# Reading a YojE minibinder through its side chains

The target was YojE, a protein from the Bacillaceae, and the sequence used may represent a single domain of it.

Target sequence: MDYQHLLTEYRKLWNNRQLEESNLLNSEETLKEAIRRELLDENSHPRVRKGKYEKFYTASKRLLASSLKDSDKTSLLEIYVEIMENL

Starting minibinder, 92 residues: NEFIEYLKEVIEEYKNKKISKKEAIMKLKKMIKLAKKEFKKAEEEGDFFKEEKYEQALLLVIALKLEVKEGGENISRKESIDILEALLKVLQ

Computed backbone of the complex, before any changes:
């Protein structure tokens, strides 16, 4: 799995707006941490945070509707599911 | 095909009646089985597009089953309907 490529494709879902990247994390760690933060709604005020399943369904709908290649959609969705299973 | 017909049936049931946790898990297990069947068929036919779409279907239904298992009696009907309808749209 090419995590540098998938991280680039993941950023396209956010119109290439970037969360802060750490030079201490490789592409796999960066992508997985970004998805984890998304699913936990960590960028929202704690009082109004949404649950992980609501976030997963929103993310899945965005991913399915996106212009990304189907193989990249599948790879990203697999990572989403893996992270969901461990939250 | 059999997956699409069952998917439509499950969506209608979610819209029209309350489904127990046990019943939802059984329906989602059947959807997984049918999606695997369609994935294998697409693989054998060399239909790369269908292969990818049914892999996406499988992942989404597995995640939905996880929600039902972890959510106890609180099944998210609206969110379940929304994602199942999105899946139906991309398969048609």
């Amino acid at each position: 799995m090419d995590y540098q490529h998938l991280l680039t494709e993941y950023r396209k879902l956010w119109n290439n707006r970037q969360l802060e990247e750490s030079n201490l994390l490789n592409s796999e760690e960066t992508l997985k941490e970004a998805i984890r933060r998304e699913l936990l709604d960590e960028n929202s005020h704690p009082r109004v945070r949404k649950g992980k399943y609501e976030k997963f369904y929103t993310a899945s709908k965005r991913l399915l509707a996106s212009s990304l290649k189907d193989s990249d959609k599948t790879s990203l969705l697999e990572i989403y599911v893996e992270i969901m299973e461990n939250l | 095909n059999e997956f699409i017909e069952y998917l439509k049936e499950v969506i209608e049931e979610y819209k029209n009646k309350k489904i127990s946790k046990k019943e939802a898990i059984m329906k989602l297990k059947k959807m997984i089985k049918l999606a695997k069947k369609e994935f294998k068929k697409a693989e054998e036919e060399g239909d790369f597009f269908k292969e990818e779409k049914y892999e996406q279907a499988l992942l989404l239904v597995i995640a939905l089953k996880l929600e039902v298992k972890e959510g106890g009696e609180n099944i998210s009907r609206k969110e379940s309907i929304d994602i199942l309808e999105a899946l139906l749209k991309v398969l048609q």

The site on YojE was helical, with aromatic residues (Y53, F56, Y57) and other hydrophobic ones (L64, L77, V81, M84) alongside polar groups such as K52, D70 and T74. The binder faced it with helices 3 and 4.

All structures and outcomes here came from computational prediction, and none was measured. Each trial was compared with the parent, the best design up to that point.

## Trial 1: Q56D/L60I

Q56D/L60I ranked far lower than the parent. In binder helix 3, Q56 had hydrogen-bonded to the target's T74 and D70 backbone, while L60 nestled against target F56, L64 and L77. The variant could not be placed reliably on YojE, and either substitution might have been responsible.

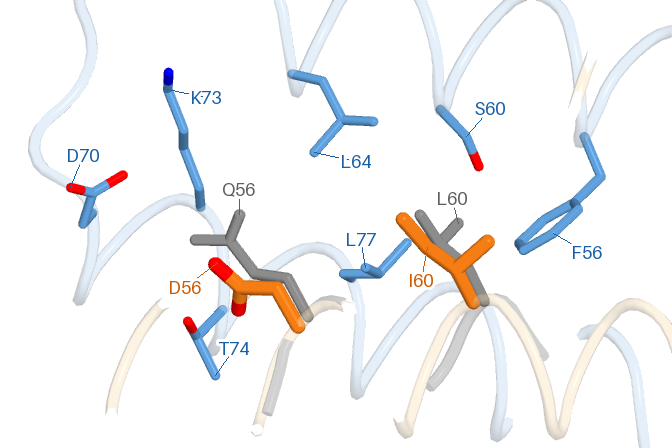
Q56D/L60I overlaid on the parent's pose, with old side chains gray, new ones orange and target residues, including F56, D70 and T74, blue. Throughout, dashed lines are the polar contacts of just the one model drawn; some don't hold up in repeat predictions, and the text doesn't count them.

## Trial 2: E67I

E67I was predicted to be deleterious. This helix 3 glutamate had rested against target Y53, and with isoleucine the binding arrangement became uncertain. A shorter side chain that branches near the backbone may reach that aromatic surface poorly.

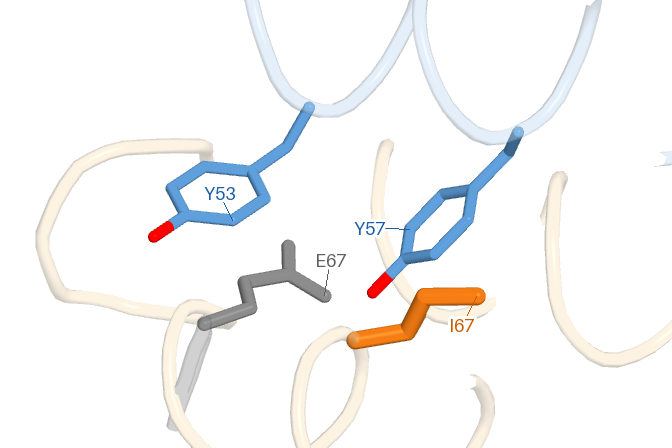
E67I overlaid on the parent's pose beside target Y53 and Y57.

## Trial 3: Q56D

Alone, Q56D ranked far lower, so it was damaging even without L60I. No dependable complex emerged. Aspartate is shorter than glutamine and lacks its amide donor, so it probably could not preserve the hydrogen bonds to target D70 and T74. It would also bring negative charge toward D70.

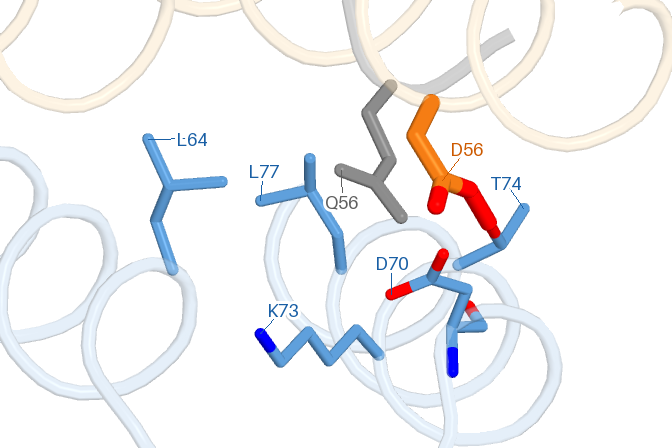
Q56D near target D70, K73 and T74.

## Trial 4: M26E/L87I

M26E/L87I ranked higher and became the parent. Neither position, in binder helices 2 and 4 respectively, touched YojE consistently before or after. Elsewhere, binder L66 gained contact with target Y53 and M84, binder V90 met target L64, and binder K53 no longer sat near the like-charged target K73. The helices may have settled differently, though neither substitution can be credited alone.

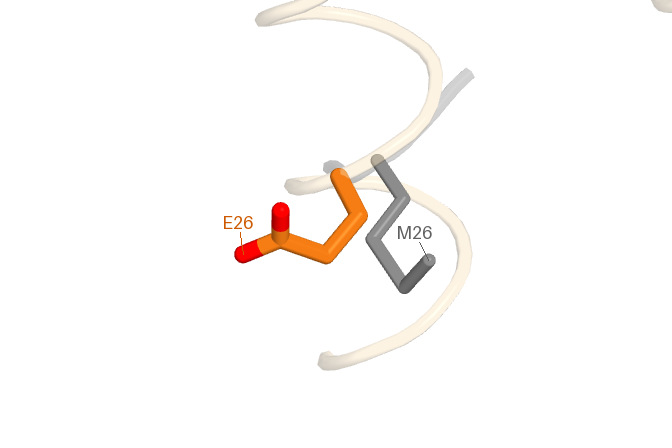
M26E, with no target residue close enough to be drawn.

## Trial 5: D82F

D82F was predicted to be strongly deleterious. The aspartate in helix 4 had only grazed target K61, yet phenylalanine left the binder's placement unresolved. Losing a negative charge near lysine may have mattered, but so faint a contact hardly explains the size of the drop.

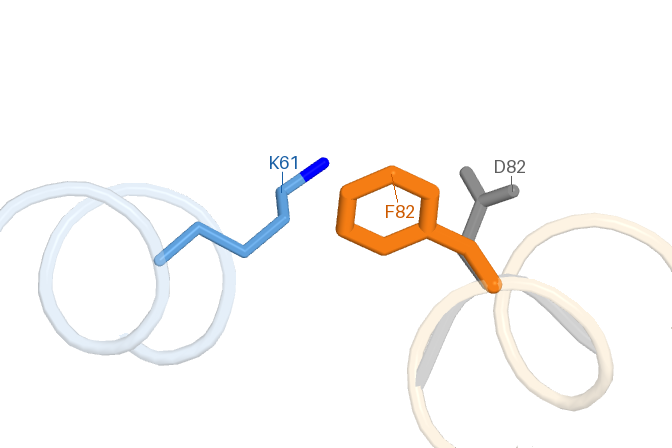
D82F on the parent's pose, next to target K61.

## Trial 6: L60A

With L60A, the design ranked far lower. The helix 3 leucine had lain against target F56 and L77, and the alanine variant had no well-defined position on YojE. A lone methyl group probably left too much of this hydrophobic space unfilled.

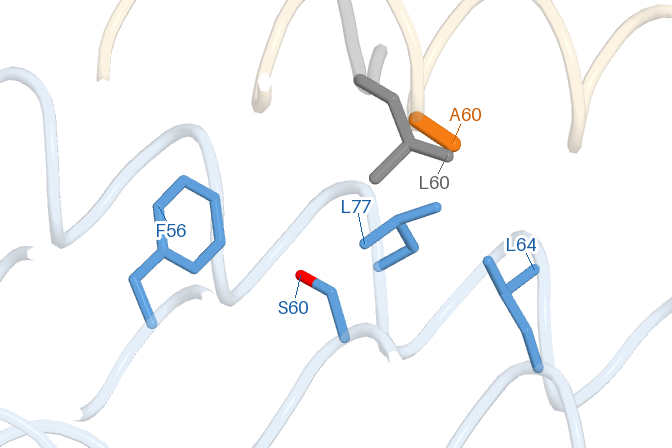
L60A among target F56, S60, L64 and L77.

## Trial 7: E55P

E55P ranked far below the parent. Binder E55 had touched target T74 while sitting near the like-charged E78. Proline removed that charge, but it lacks the backbone hydrogen-bond donor that a helix relies on. Distortion of helix 3 could explain why the predicted complex became unreliable.

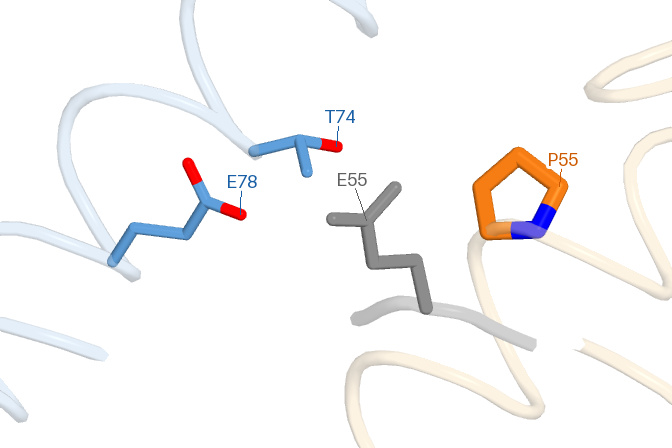
E55P superimposed on the parent's pose near target T74 and E78.

## Trial 8: E52A/I83Q

The pair E52A/I83Q was predicted to be highly deleterious. E52 in binder helix 3 had contacted target S71 and hydrogen-bonded to T74, while I83 in helix 4 leaned on target Y57. Alanine cannot make that bond, and glutamine is more polar than isoleucine. Either could have contributed to the uncertain docking.

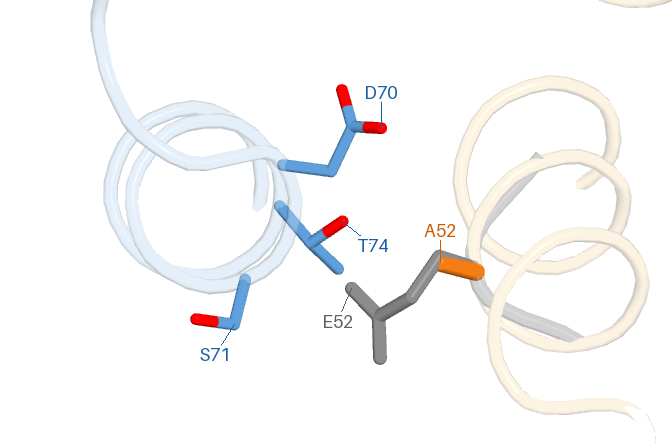
E52A on the parent's pose, with target D70, S71 and T74.

## Trial 9: A63F/E70F

A63F/E70F ranked much lower. Along binder helix 3, A63 had sat against target F56, and E70 had formed a salt bridge with target K52 and a hydrogen bond to Y53. The variant found no convincing fit, perhaps through crowding at position 63, lost polar bonds at 70, or both.

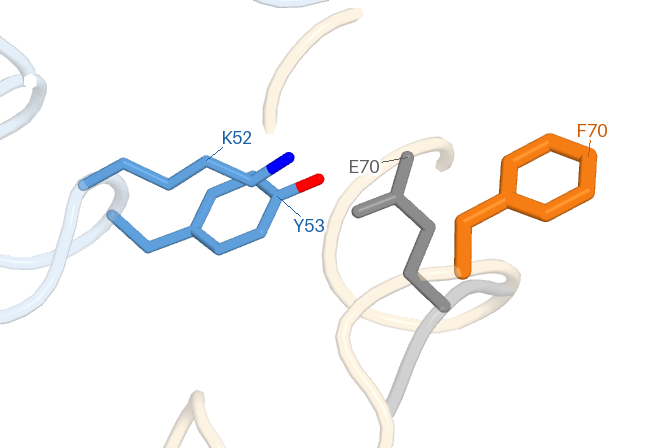
E70F overlaid on the parent's pose beside target K52 and Y53.

## Trial 10: A63F/I83F

The prediction for A63F/I83F was strongly deleterious. The original binder residues had met target F56 and Y57, respectively, while the new contacts could not be established. Aromatic rings can pair well, but they need room, which one or both positions may have lacked.

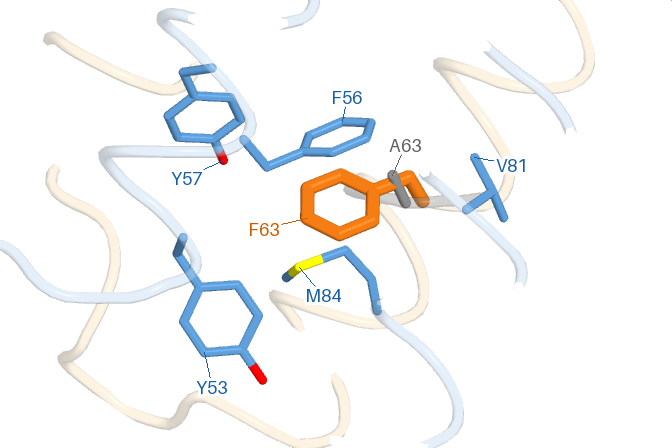
A63F with target Y53, F56, Y57, V81 and M84.

## Trial 11: E67F

E67F was predicted to be beneficial and was carried forward. The helix 3 glutamate had touched target Y53 and Y57, hydrogen-bonding to the latter. Phenylalanine gave up Y57, kept Y53 and reached F56 and M84. Among other shifts, binder Q56 gained a hydrogen bond to target D70, and binder A63 replaced L59 against target V81.

Since isoleucine had ranked lower here on an earlier parent, hydrophobicity alone seemed insufficient. The ring's reach and flat face probably suited this patch.

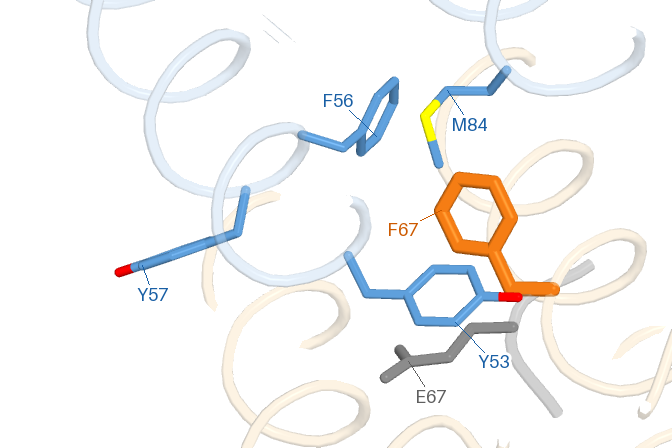
E67F among target Y53, F56, Y57 and M84.

## Trial 12: E79F/I83L

E79F/I83L ranked far beneath the new parent. In binder helix 4, E79 had lain against target Y53, while I83 only brushed target F56 and Y57. With no trustworthy placement, the lost charge and added ring at 79 could not be separated from the altered branching at 83.

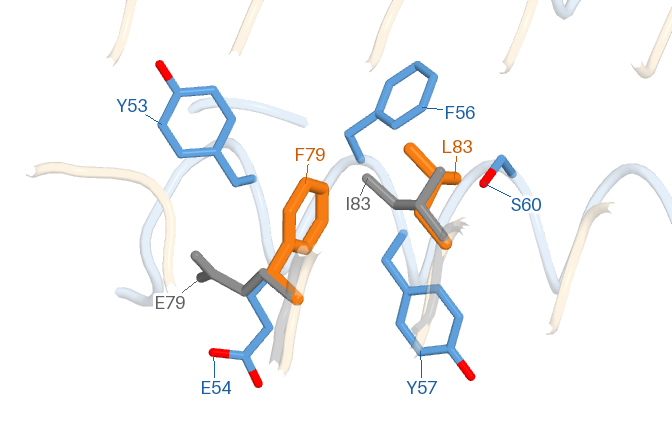
E79F/I83L on the parent's pose near target Y53, F56 and Y57.

## Trial 13: E79K

The charge reversal E79K was predicted to be severely deleterious. Glutamate had contacted target Y53, and lysine left the binding geometry in doubt. A positive charge might have seemed a good match for nearby target E54, and the contacts did not explain the result.

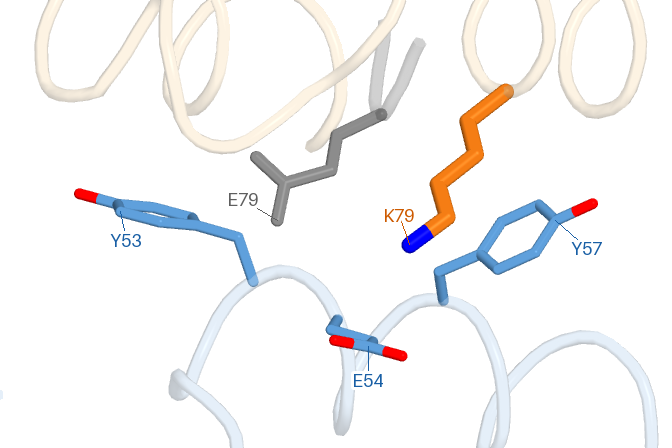
E79K beside target Y53, E54 and Y57.

## Trial 14: F39I

F39I ranked higher and joined the parent. Neither side chain at this helix 2 position made lasting contact with YojE, and the only contact change was that binder E55 stopped touching target T74. Altered packing within the binder was possible, but the interface offered no clear explanation.

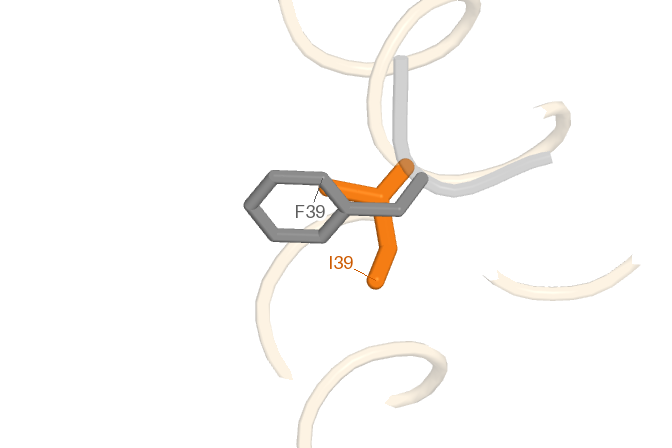
F39I, with no target residue near enough to show.

## Trial 15: L59W/E79L

Together, L59W/E79L ranked far lower. L59 in binder helix 3 had fitted against target T74, L77 and E78, and binder E79 against target Y53. The variant's orientation was unclear. Tryptophan may have been too bulky, but this design also lost E79, whose replacement by lysine had been costly.

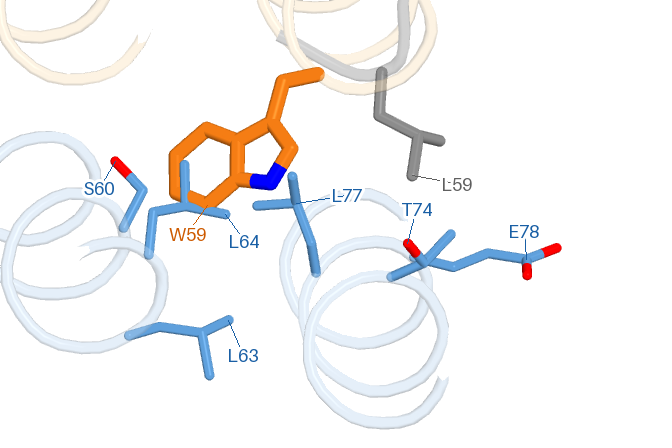
L59W on the parent's pose, with target residues including T74, L77 and E78.

## Trial 16: E70H/I75G

E70H/I75G was predicted to be strongly deleterious. Histidine lost the glutamate's salt bridge to target K52 and hydrogen bond to Y53, and merely skimmed that ring. Glycine in the binder's following loop removed I75's contact with the same tyrosine. Binder I83 gained contact with target Y57, but binder Q56 lost a hydrogen bond to target D70. A looser hold around target K52 and Y53 was a plausible cause, with each substitution's share unknown.

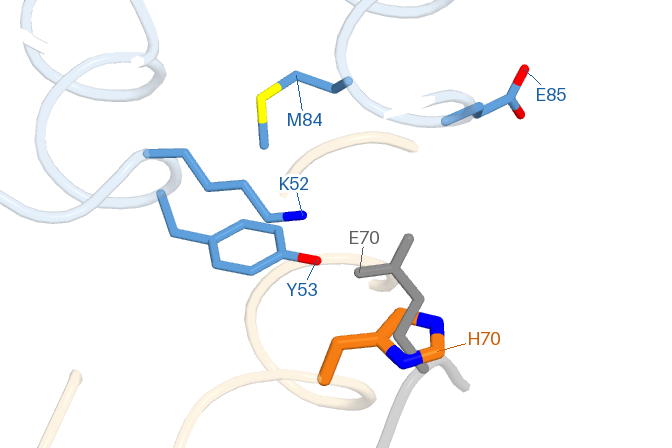
E70H near target K52, Y53, M84 and E85.

## Trial 17: A63L

A63L ranked far lower than the parent. The helix 3 alanine had tucked against target F56 and V81, and leucine yielded no reliable arrangement. The helices probably approached too closely for a larger side chain, consistent with both variants containing A63F.

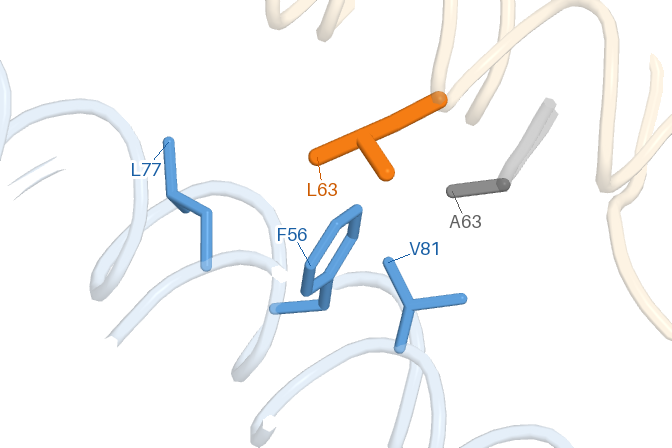
A63L beside target F56, L77 and V81.

## The best design

The best design carried M26E/F39I/E67F/L87I and ranked far higher than the start, with a confidently predicted interface.

Final sequence: NEFIEYLKEVIEEYKNKKISKKEAIEKLKKMIKLAKKEIKKAEEEGDFFKEEKYEQALLLVIALKLFVKEGGENISRKESIDILEAILKVLQ

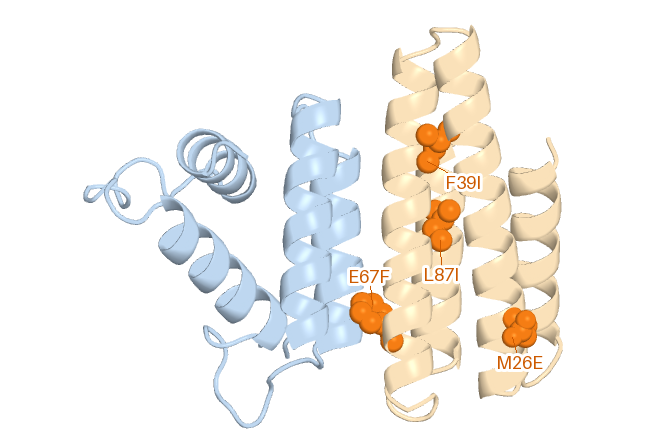
The final complex, with YojE pale blue, the binder pale orange and side chains that differ from the start as orange spheres.

## What YojE wants from a binder

The predictions favored an intact helix 3 with a closely fitted hydrophobic center: leucine at 60 against target F56 and L77, a small alanine at 63, and phenylalanine at 67 reaching target Y53, F56 and M84. Binder L59 extended that surface.

Polar residues flanked it, with binder Q56 hydrogen-bonding to target D70 and T74. Binder E52 bonded to target T74, and binder E70 to target K52 and Y53, although these glutamates, like L59, were only changed alongside other residues. On helix 4, the predictions favored keeping the acidic E79 and D82, for less obvious reasons.

They argued against proline at 55, aspartate at 56, shrinking 60, enlarging 63 and isoleucine at 67. Added hydrophobic bulk appeared useful only where its shape matched YojE, while substitutions away from the interface could also raise a design's rank.